# Designing a minibinder against a bacterial MbtH family protein

Target sequence: MSTEAQYQVVVNDEEQHALWPAGTPVPAGWRAEGFSGGEEECTAHVDQVWPDIRPLSLRRRLSC

Starting binder sequence: SGKARAVIPMMDDNGTPMVMVVRRKPGSPTEWKPAMARLLFPGESLDDVVRIVARRYGVSPDLIEVIDYVIGFVDNPKQLELLRRLKEIAQ

Modelled complex:
């Protein structure tokens, strides 16, 4: 049996990403992003897919 | 240089606390990007998580610079107060 994932990546409507325990109900305002794995794997995933600290709503306002 | 990292407490729009690790954005001397973040798990305090994350990812002398960068675009009053207090402690 492969090592089970310890963490999952969760995402909110502002495209913020975070690590959350695998198999644990996702908190209100967040949803499963689809990636899971060990801490280092989830960390690398977030680094790759989340390019900007700024909330999405702010980024949209600044681009106008 | 471009290897600096900082650990910073943040909030989502609902006021849910999280801890974020940032690093310099590639090719920029002044911009920061998220490298990882995690929410507080049930039963954790913010201080505990900051300590755990800082130990694993390191504490950077760039914390003040990161705080100043983030303050420039944060609207949330609770987040602003948290950042100001953190800056006072770090000085």
């Amino acid at each position: 049996m492969s090592t089970e994932a310890q963490y999952q990546v969760v995402v909110n409507d502002e495209e913020q990403h975070a690590l959350w325990p695998a198999g644990t109900p996702v908190p209100a305002g967040w949803r499963a992003e689809g990636f899971s794995g060990g801490e280092e794997e989830c960390t690398a995933h977030v680094d790759q897919v989340w390019p900007d600290i700024r909330p999405l709503s702010l980024r949209r306002r600044l681009s106008c | 240089s471009g290897k600096a990292r900082a650990v910073i407490p943040m909030m989502d729009d609902n006021g849910t606390p999280m801890v974020m690790v940032v690093r310099r954005k590639p090719g920029s001397p002044t911009e920061w990007k998220p490298a990882m973040a995690r929410l507080l798990f049930p039963g954790e305090s913010l201080d505990d998580v900051v300590r755990i994350v800082a130990r694993r990812y390191g504490v950077s002398p760039d914390l003040i610079e990161v705080i100043d960068y983030v303050i420039g675009f944060v609207d949330n009053p609770k987040q602003l107060e948290l950042l100001r207090r953190l800056k006072e402690i770090a000085q």

All structures and binding effects described here were predicted, and none were measured.

## The third strand and nearby positions

The first candidate changed binder proline 34 to valine, arginine 38 to valine, leucine 39 to glutamate and tyrosine 57 to phenylalanine. It ranked far worse than the start and had no reliable pose. The swaps altered side chains that had met target Trp50, Leu19, Trp20 and Thr43, respectively. A charge at 39 and the loss of the hydrogen-bonding hydroxyl at 57 were both plausible causes.

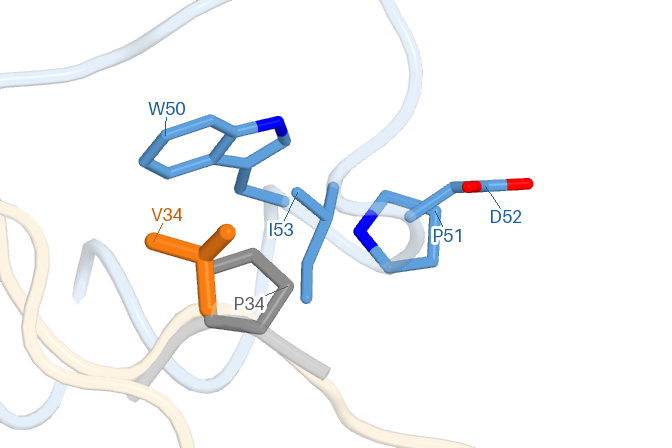
Proline 34 to valine, overlaid on the earlier pose by target Trp50 and Ile53, with the old side chain gray, the new one orange and target residues blue. These views use one predicted model apiece and draw its polar contacts as dashes; the discussion ignores those that don't recur across predictions.

Swapping leucine 80 to glutamate was expected to hurt badly. Binder Leu80, in the second helix, had no stable target contact, yet the complex became uncertain. The contacts did not explain this, though the leucine may have supported the binder's own fold.

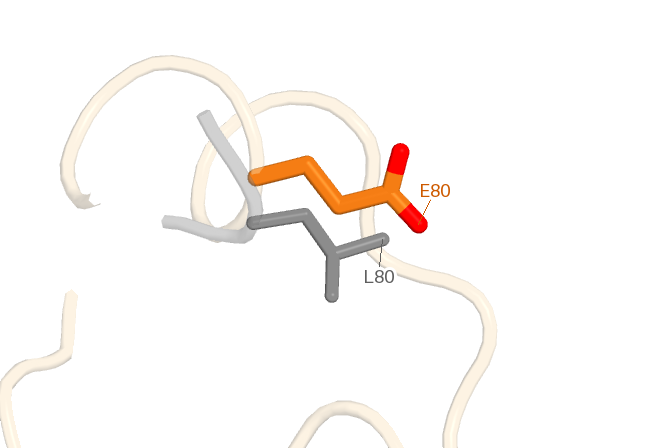
Leucine 80 to glutamate, overlaid on the earlier pose, with no target residue near enough to draw.

With tyrosine 69 changed to glutamate, the binder was less likely to bind, by the model. The tyrosine ring had rested against target Ile53, which glutamate only grazed. A carboxylate was probably poor cover for that hydrophobic side chain.

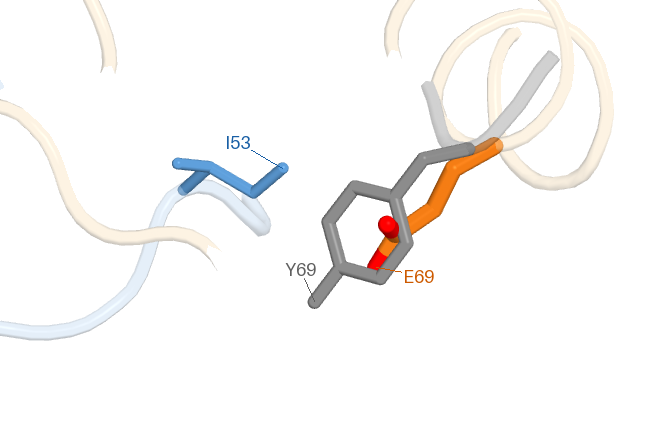
Tyrosine 69 to glutamate beside target Ile53.

Changing phenylalanine 73 to proline was expected to reduce affinity sharply. From a binder loop, Phe73 had lain against target Ile53, Arg54 and Leu58, and no dependable complex emerged with proline. Its shorter reach and constrained backbone may both have mattered.

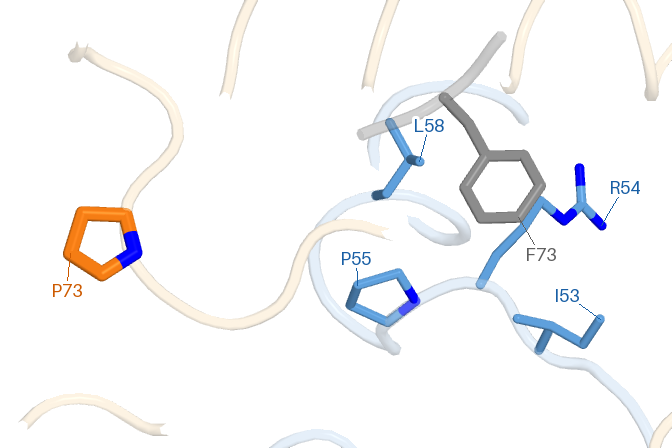
Phenylalanine 73 to proline, overlaid on the earlier pose near target Ile53, Arg54 and Leu58.

## Around target Trp20 and Trp30

A candidate combining aspartate 12 to proline, methionine 18 to leucine, tryptophan 32 to alanine and alanine 35 to serine ranked far worse. Binder Asp12 and Met18 had contacted target Trp30, while Ala35 had shared a backbone hydrogen bond with target Asp47. The new binder could not be placed reliably. Proline often disrupts strands, but its effect was not isolated.

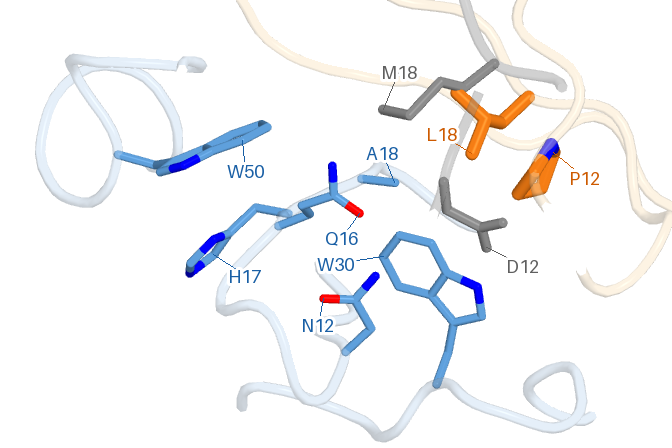
Methionine 18 to leucine and aspartate 12 to proline near target Gln16, Trp30 and Trp50.

Swapping proline 34 to valine, leucine 39 to isoleucine, proline 42 to asparagine and arginine 56 to alanine made binding much less likely, by the model. Binder Pro34 had nestled against target Trp50, Asp52 and Ile53, and Arg56 had formed a salt bridge with target Glu39. Altered packing or the missing charge could have caused the uncertain pose that followed.

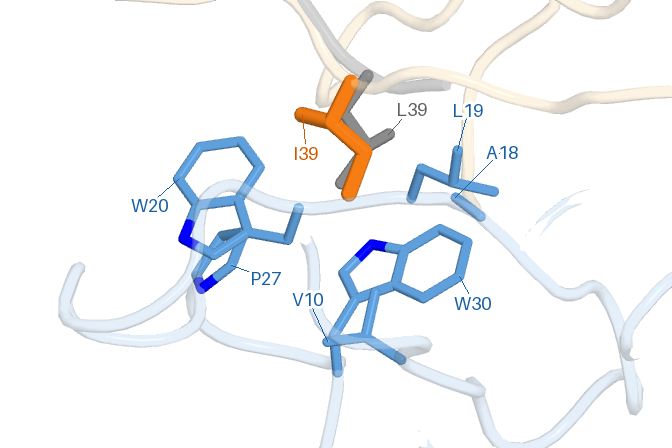
Leucine 39 to isoleucine among target Ala18, Trp20, Pro27 and Trp30.

Next came aspartate 13 to asparagine, alanine 37 to leucine, leucine 40 to tryptophan and phenylalanine 41 to tyrosine, together expected to hurt severely. Any benefit from removing the negative charge near target Glu14 was hidden, as no convincing complex emerged. Binder Ala37 had paired with the backbone of target Leu19, and Phe41 had met target Tyr7, Trp20 and Pro21, so larger residues may have crowded this stretch.

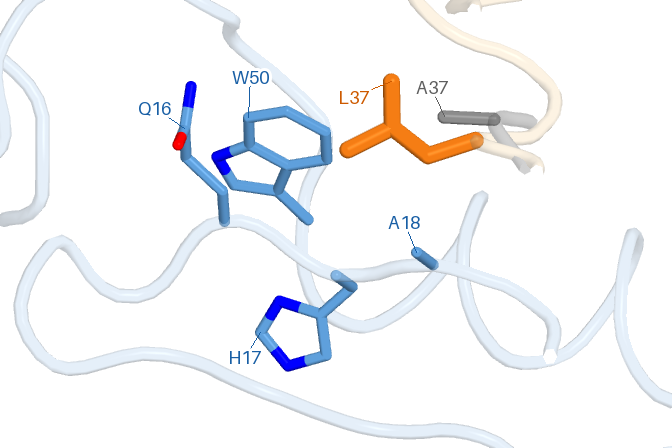
Alanine 37 to leucine near target His17, Ala18 and Trp50.

The set of alanine 37 to glycine, arginine 38 to glutamine, arginine 56 to valine and tyrosine 57 to histidine ranked far worse. The strand positions had engaged target Leu19, and the helix positions target Glu39 and Thr43. Loosening the strand while altering those polar contacts may explain why the binder's placement became doubtful.

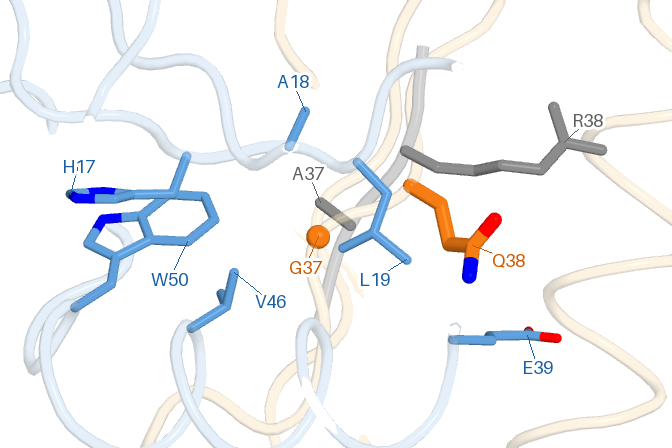
Alanine 37 to glycine and arginine 38 to glutamine, overlaid on the earlier pose near target Ala18, Leu19 and Trp50.

Changing alanine 35 to methionine, leucine 39 to aspartate, arginine 56 to lysine and phenylalanine 73 to tyrosine was expected to reduce affinity greatly. Aspartate put a charge where leucine had met target Trp20 and Trp30. That was a likely liability, but with several swaps and no trustworthy pose, the cause stayed open.

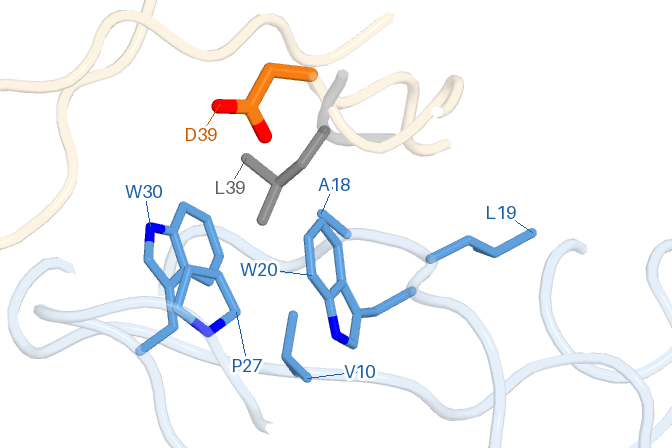
Leucine 39 to aspartate, overlaid on the earlier pose among target Ala18, Trp20 and Trp30.

On its own, leucine 39 to asparagine ranked far worse. Binder Leu39 had fitted against target Ala18, Trp20, Pro27 and Trp30, and a polar residue of similar size was enough to leave the pose unresolved. This patch appeared to need a hydrophobic partner.

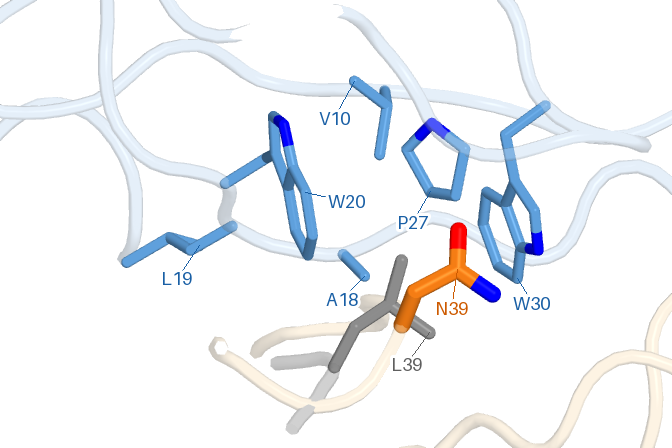
Leucine 39 to asparagine, overlaid on the earlier pose among target Ala18, Trp20, Pro27 and Trp30.

The single swap of aspartate 12 to leucine was expected to enhance affinity, and this candidate replaced the start as the working design. A hydrogen bond to target Trp30 gave way to packing against both Trp30 and Gln16. Nonpolar cover probably suited the indole better than a charged group did. The gain came even though binder Met18, Arg38 and Leu39 lost touch with target Trp30, Leu19 and Pro27, respectively.

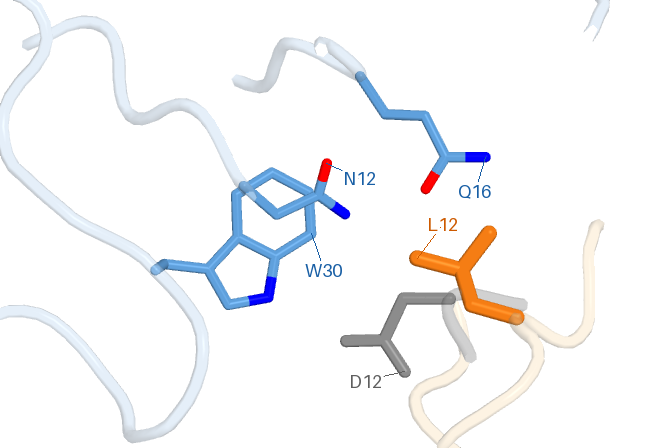
Aspartate 12 to leucine beside target Asn12, Gln16 and Trp30.

## Along target Thr43 to Ile53

Swapping methionine 36 to tyrosine left the ranking about level and was not kept. Either side chain lay against target Leu19 and Thr43. Binder Thr16 and Met18 gained contact with target Trp30, while hydrogen bonds from binder Lys33 to target Trp50 and binder Ala35 to target Asp47 disappeared. These shifts may have cancelled out.

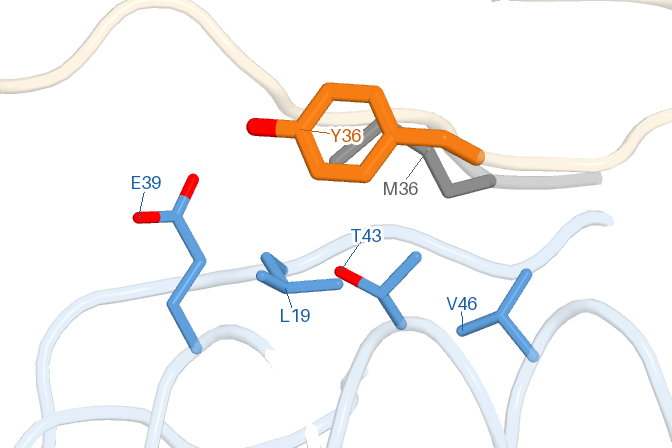
Methionine 36 to tyrosine beside target Leu19 and Thr43.

A candidate with arginine 23 to methionine, leucine 40 to methionine, phenylalanine 41 to leucine and phenylalanine 73 to serine was much less likely to bind, by the model. It gave up the charge that had paired with target Asp47, along with aromatic rings against target Trp20 and Ile53. Any of these losses could have contributed to its uncertain placement.

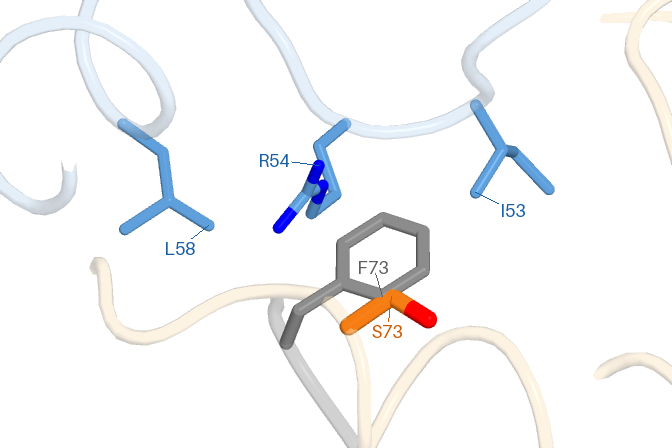
Phenylalanine 73 to serine near target Ile53, Arg54 and Leu58.

Together, proline 34 to asparagine, alanine 35 to histidine, phenylalanine 41 to isoleucine and arginine 56 to asparagine were expected to hurt considerably. Binder Asn34 kept only target Trp50, Ile41 kept only target Pro21, and position 56 lost its salt bridges to target Glu39 and Glu40. Binder His35 touched target Thr43 but lacked the backbone bond to Asp47. New packing elsewhere apparently could not compensate.

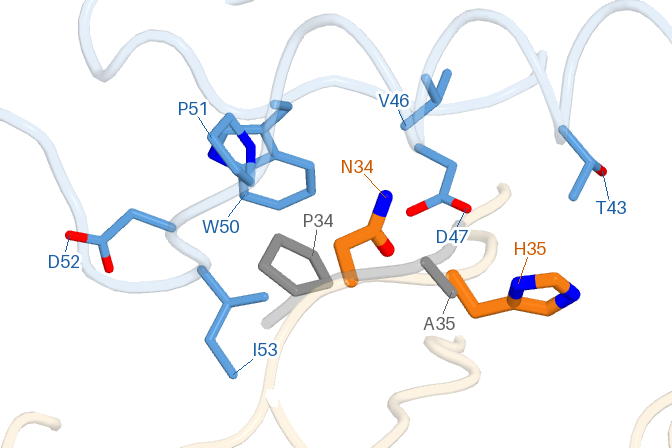
Proline 34 to asparagine and alanine 35 to histidine near target Thr43, Asp47, Trp50 and Ile53.

Changing proline 34 to phenylalanine, methionine 36 to valine, leucine 40 to isoleucine and proline 42 to tryptophan produced a far worse ranking. Binder Pro34 and Met36 had sat against target residues including Trp50 and Leu19, whereas Leu40 and Pro42 had only brushed target Trp20. Replacing prolines with bulky rings may have distorted the strand and loop, but the pose was too uncertain to tell.

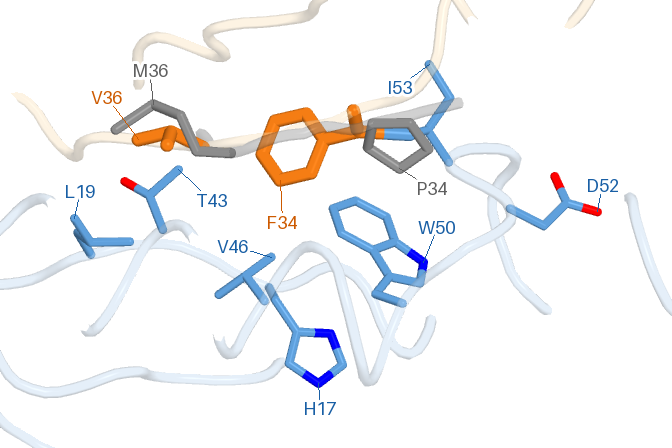
Proline 34 to phenylalanine and methionine 36 to valine near target Leu19, Thr43, Trp50 and Ile53.

## The binder's second helix

Alone, asparagine 76 to aspartate was expected to reduce affinity steeply. Neither residue held a lasting target contact. Elsewhere, binder Ala35 lost its backbone bond to target Asp47 and Ala37 its contact with target Trp50, while Arg38 regained target Leu19. These shifts did not readily explain so large a drop.

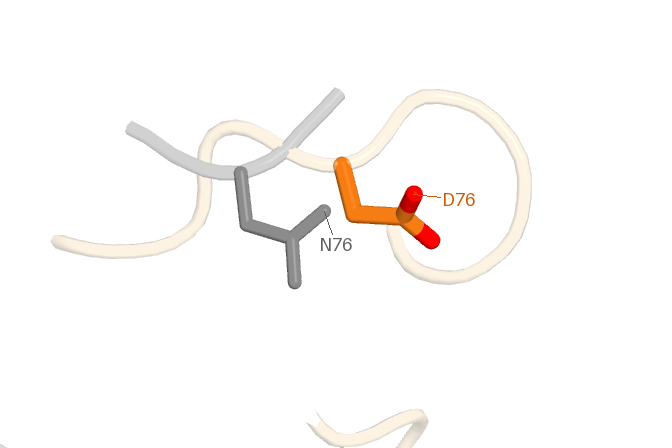
Asparagine 76 to aspartate, with no target residue near enough to draw.

Combining threonine 16 to glutamine, tyrosine 69 to aspartate, asparagine 76 to aspartate and glutamine 79 to tryptophan was expected to help, and all four entered the working design. Binder Gln16 lay against target Trp30 and hydrogen-bonded to it, where threonine had hardly reached. Binder Trp79 covered target Ile53, Pro55 and Leu58, which glutamine had not engaged, and Asp76 now met target Leu58 and formed a salt bridge with Arg61.

Target Ile53 lost binder positions 20, 69 and 73 as partners but also gained binder Leu83. The second helix seemed to have taken over this surface, which could explain why acids at 69 and 76 were tolerated here after ranking poorly alone. No single swap could be credited.

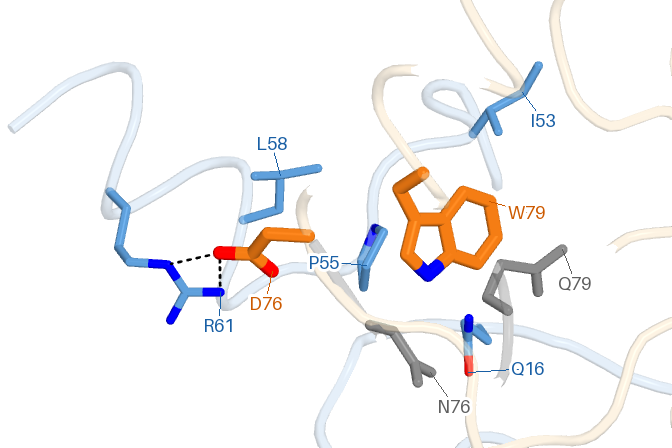
Glutamine 79 to tryptophan and asparagine 76 to aspartate, with the old binder overlaid on the new pose, near target Ile53, Pro55, Leu58 and Arg61.

## The whole interface

That candidate was the best overall, carrying Leu12, Gln16, Asp69, Asp76 and Trp79. It ranked far better than the start, and its interface was predicted with confidence.

Final binder sequence: SGKARAVIPMMLDNGQPMVMVVRRKPGSPTEWKPAMARLLFPGESLDDVVRIVARRYGVSPDLIEVIDDVIGFVDDPKWLELLRRLKEIAQ

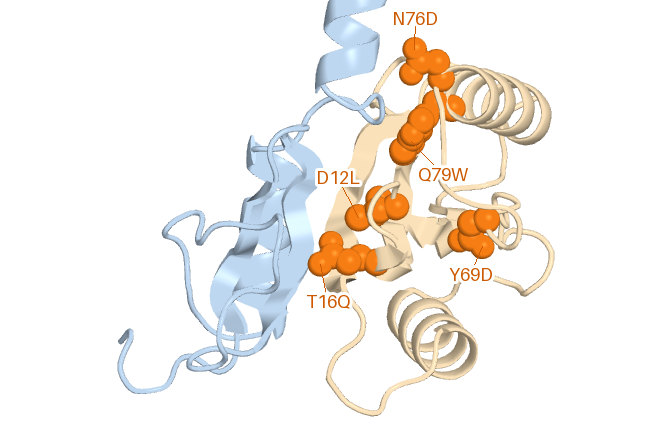
The final complex, with the target pale blue, the binder pale orange and side chains that differ from the start as orange spheres.

The predictions favored keeping the binder's third strand and its following loop intact. Small alanines at 35 and 37 made backbone bonds to target Asp47 and Leu19, and Pro34 fitted against target Trp50 through Ile53. Hydrophobic Leu39 and aromatic Phe41 covered the area around target Trp20, while binder position 36 accepted methionine or tyrosine. The favored designs also retained positive Arg23 and Lys33 opposite target Asp47, Arg56 opposite target Glu39, and Tyr57 against target Thr43, although none of these was tested alone.

Predicted gains came with fuller cover of the target's hydrophobic side chains. Leucine at binder position 12 helped on its own at target Trp30. Glutamine at 16, a large aromatic at 79 and an acid at 76 facing target Arg61 were supported only as part of a group.

The predictions disfavored a polar residue at binder position 39, proline at 73, glutamate at 80, and an acid at 69 or 76 without accompanying changes. Every candidate that combined several swaps and altered the third strand or its following loop ranked far worse.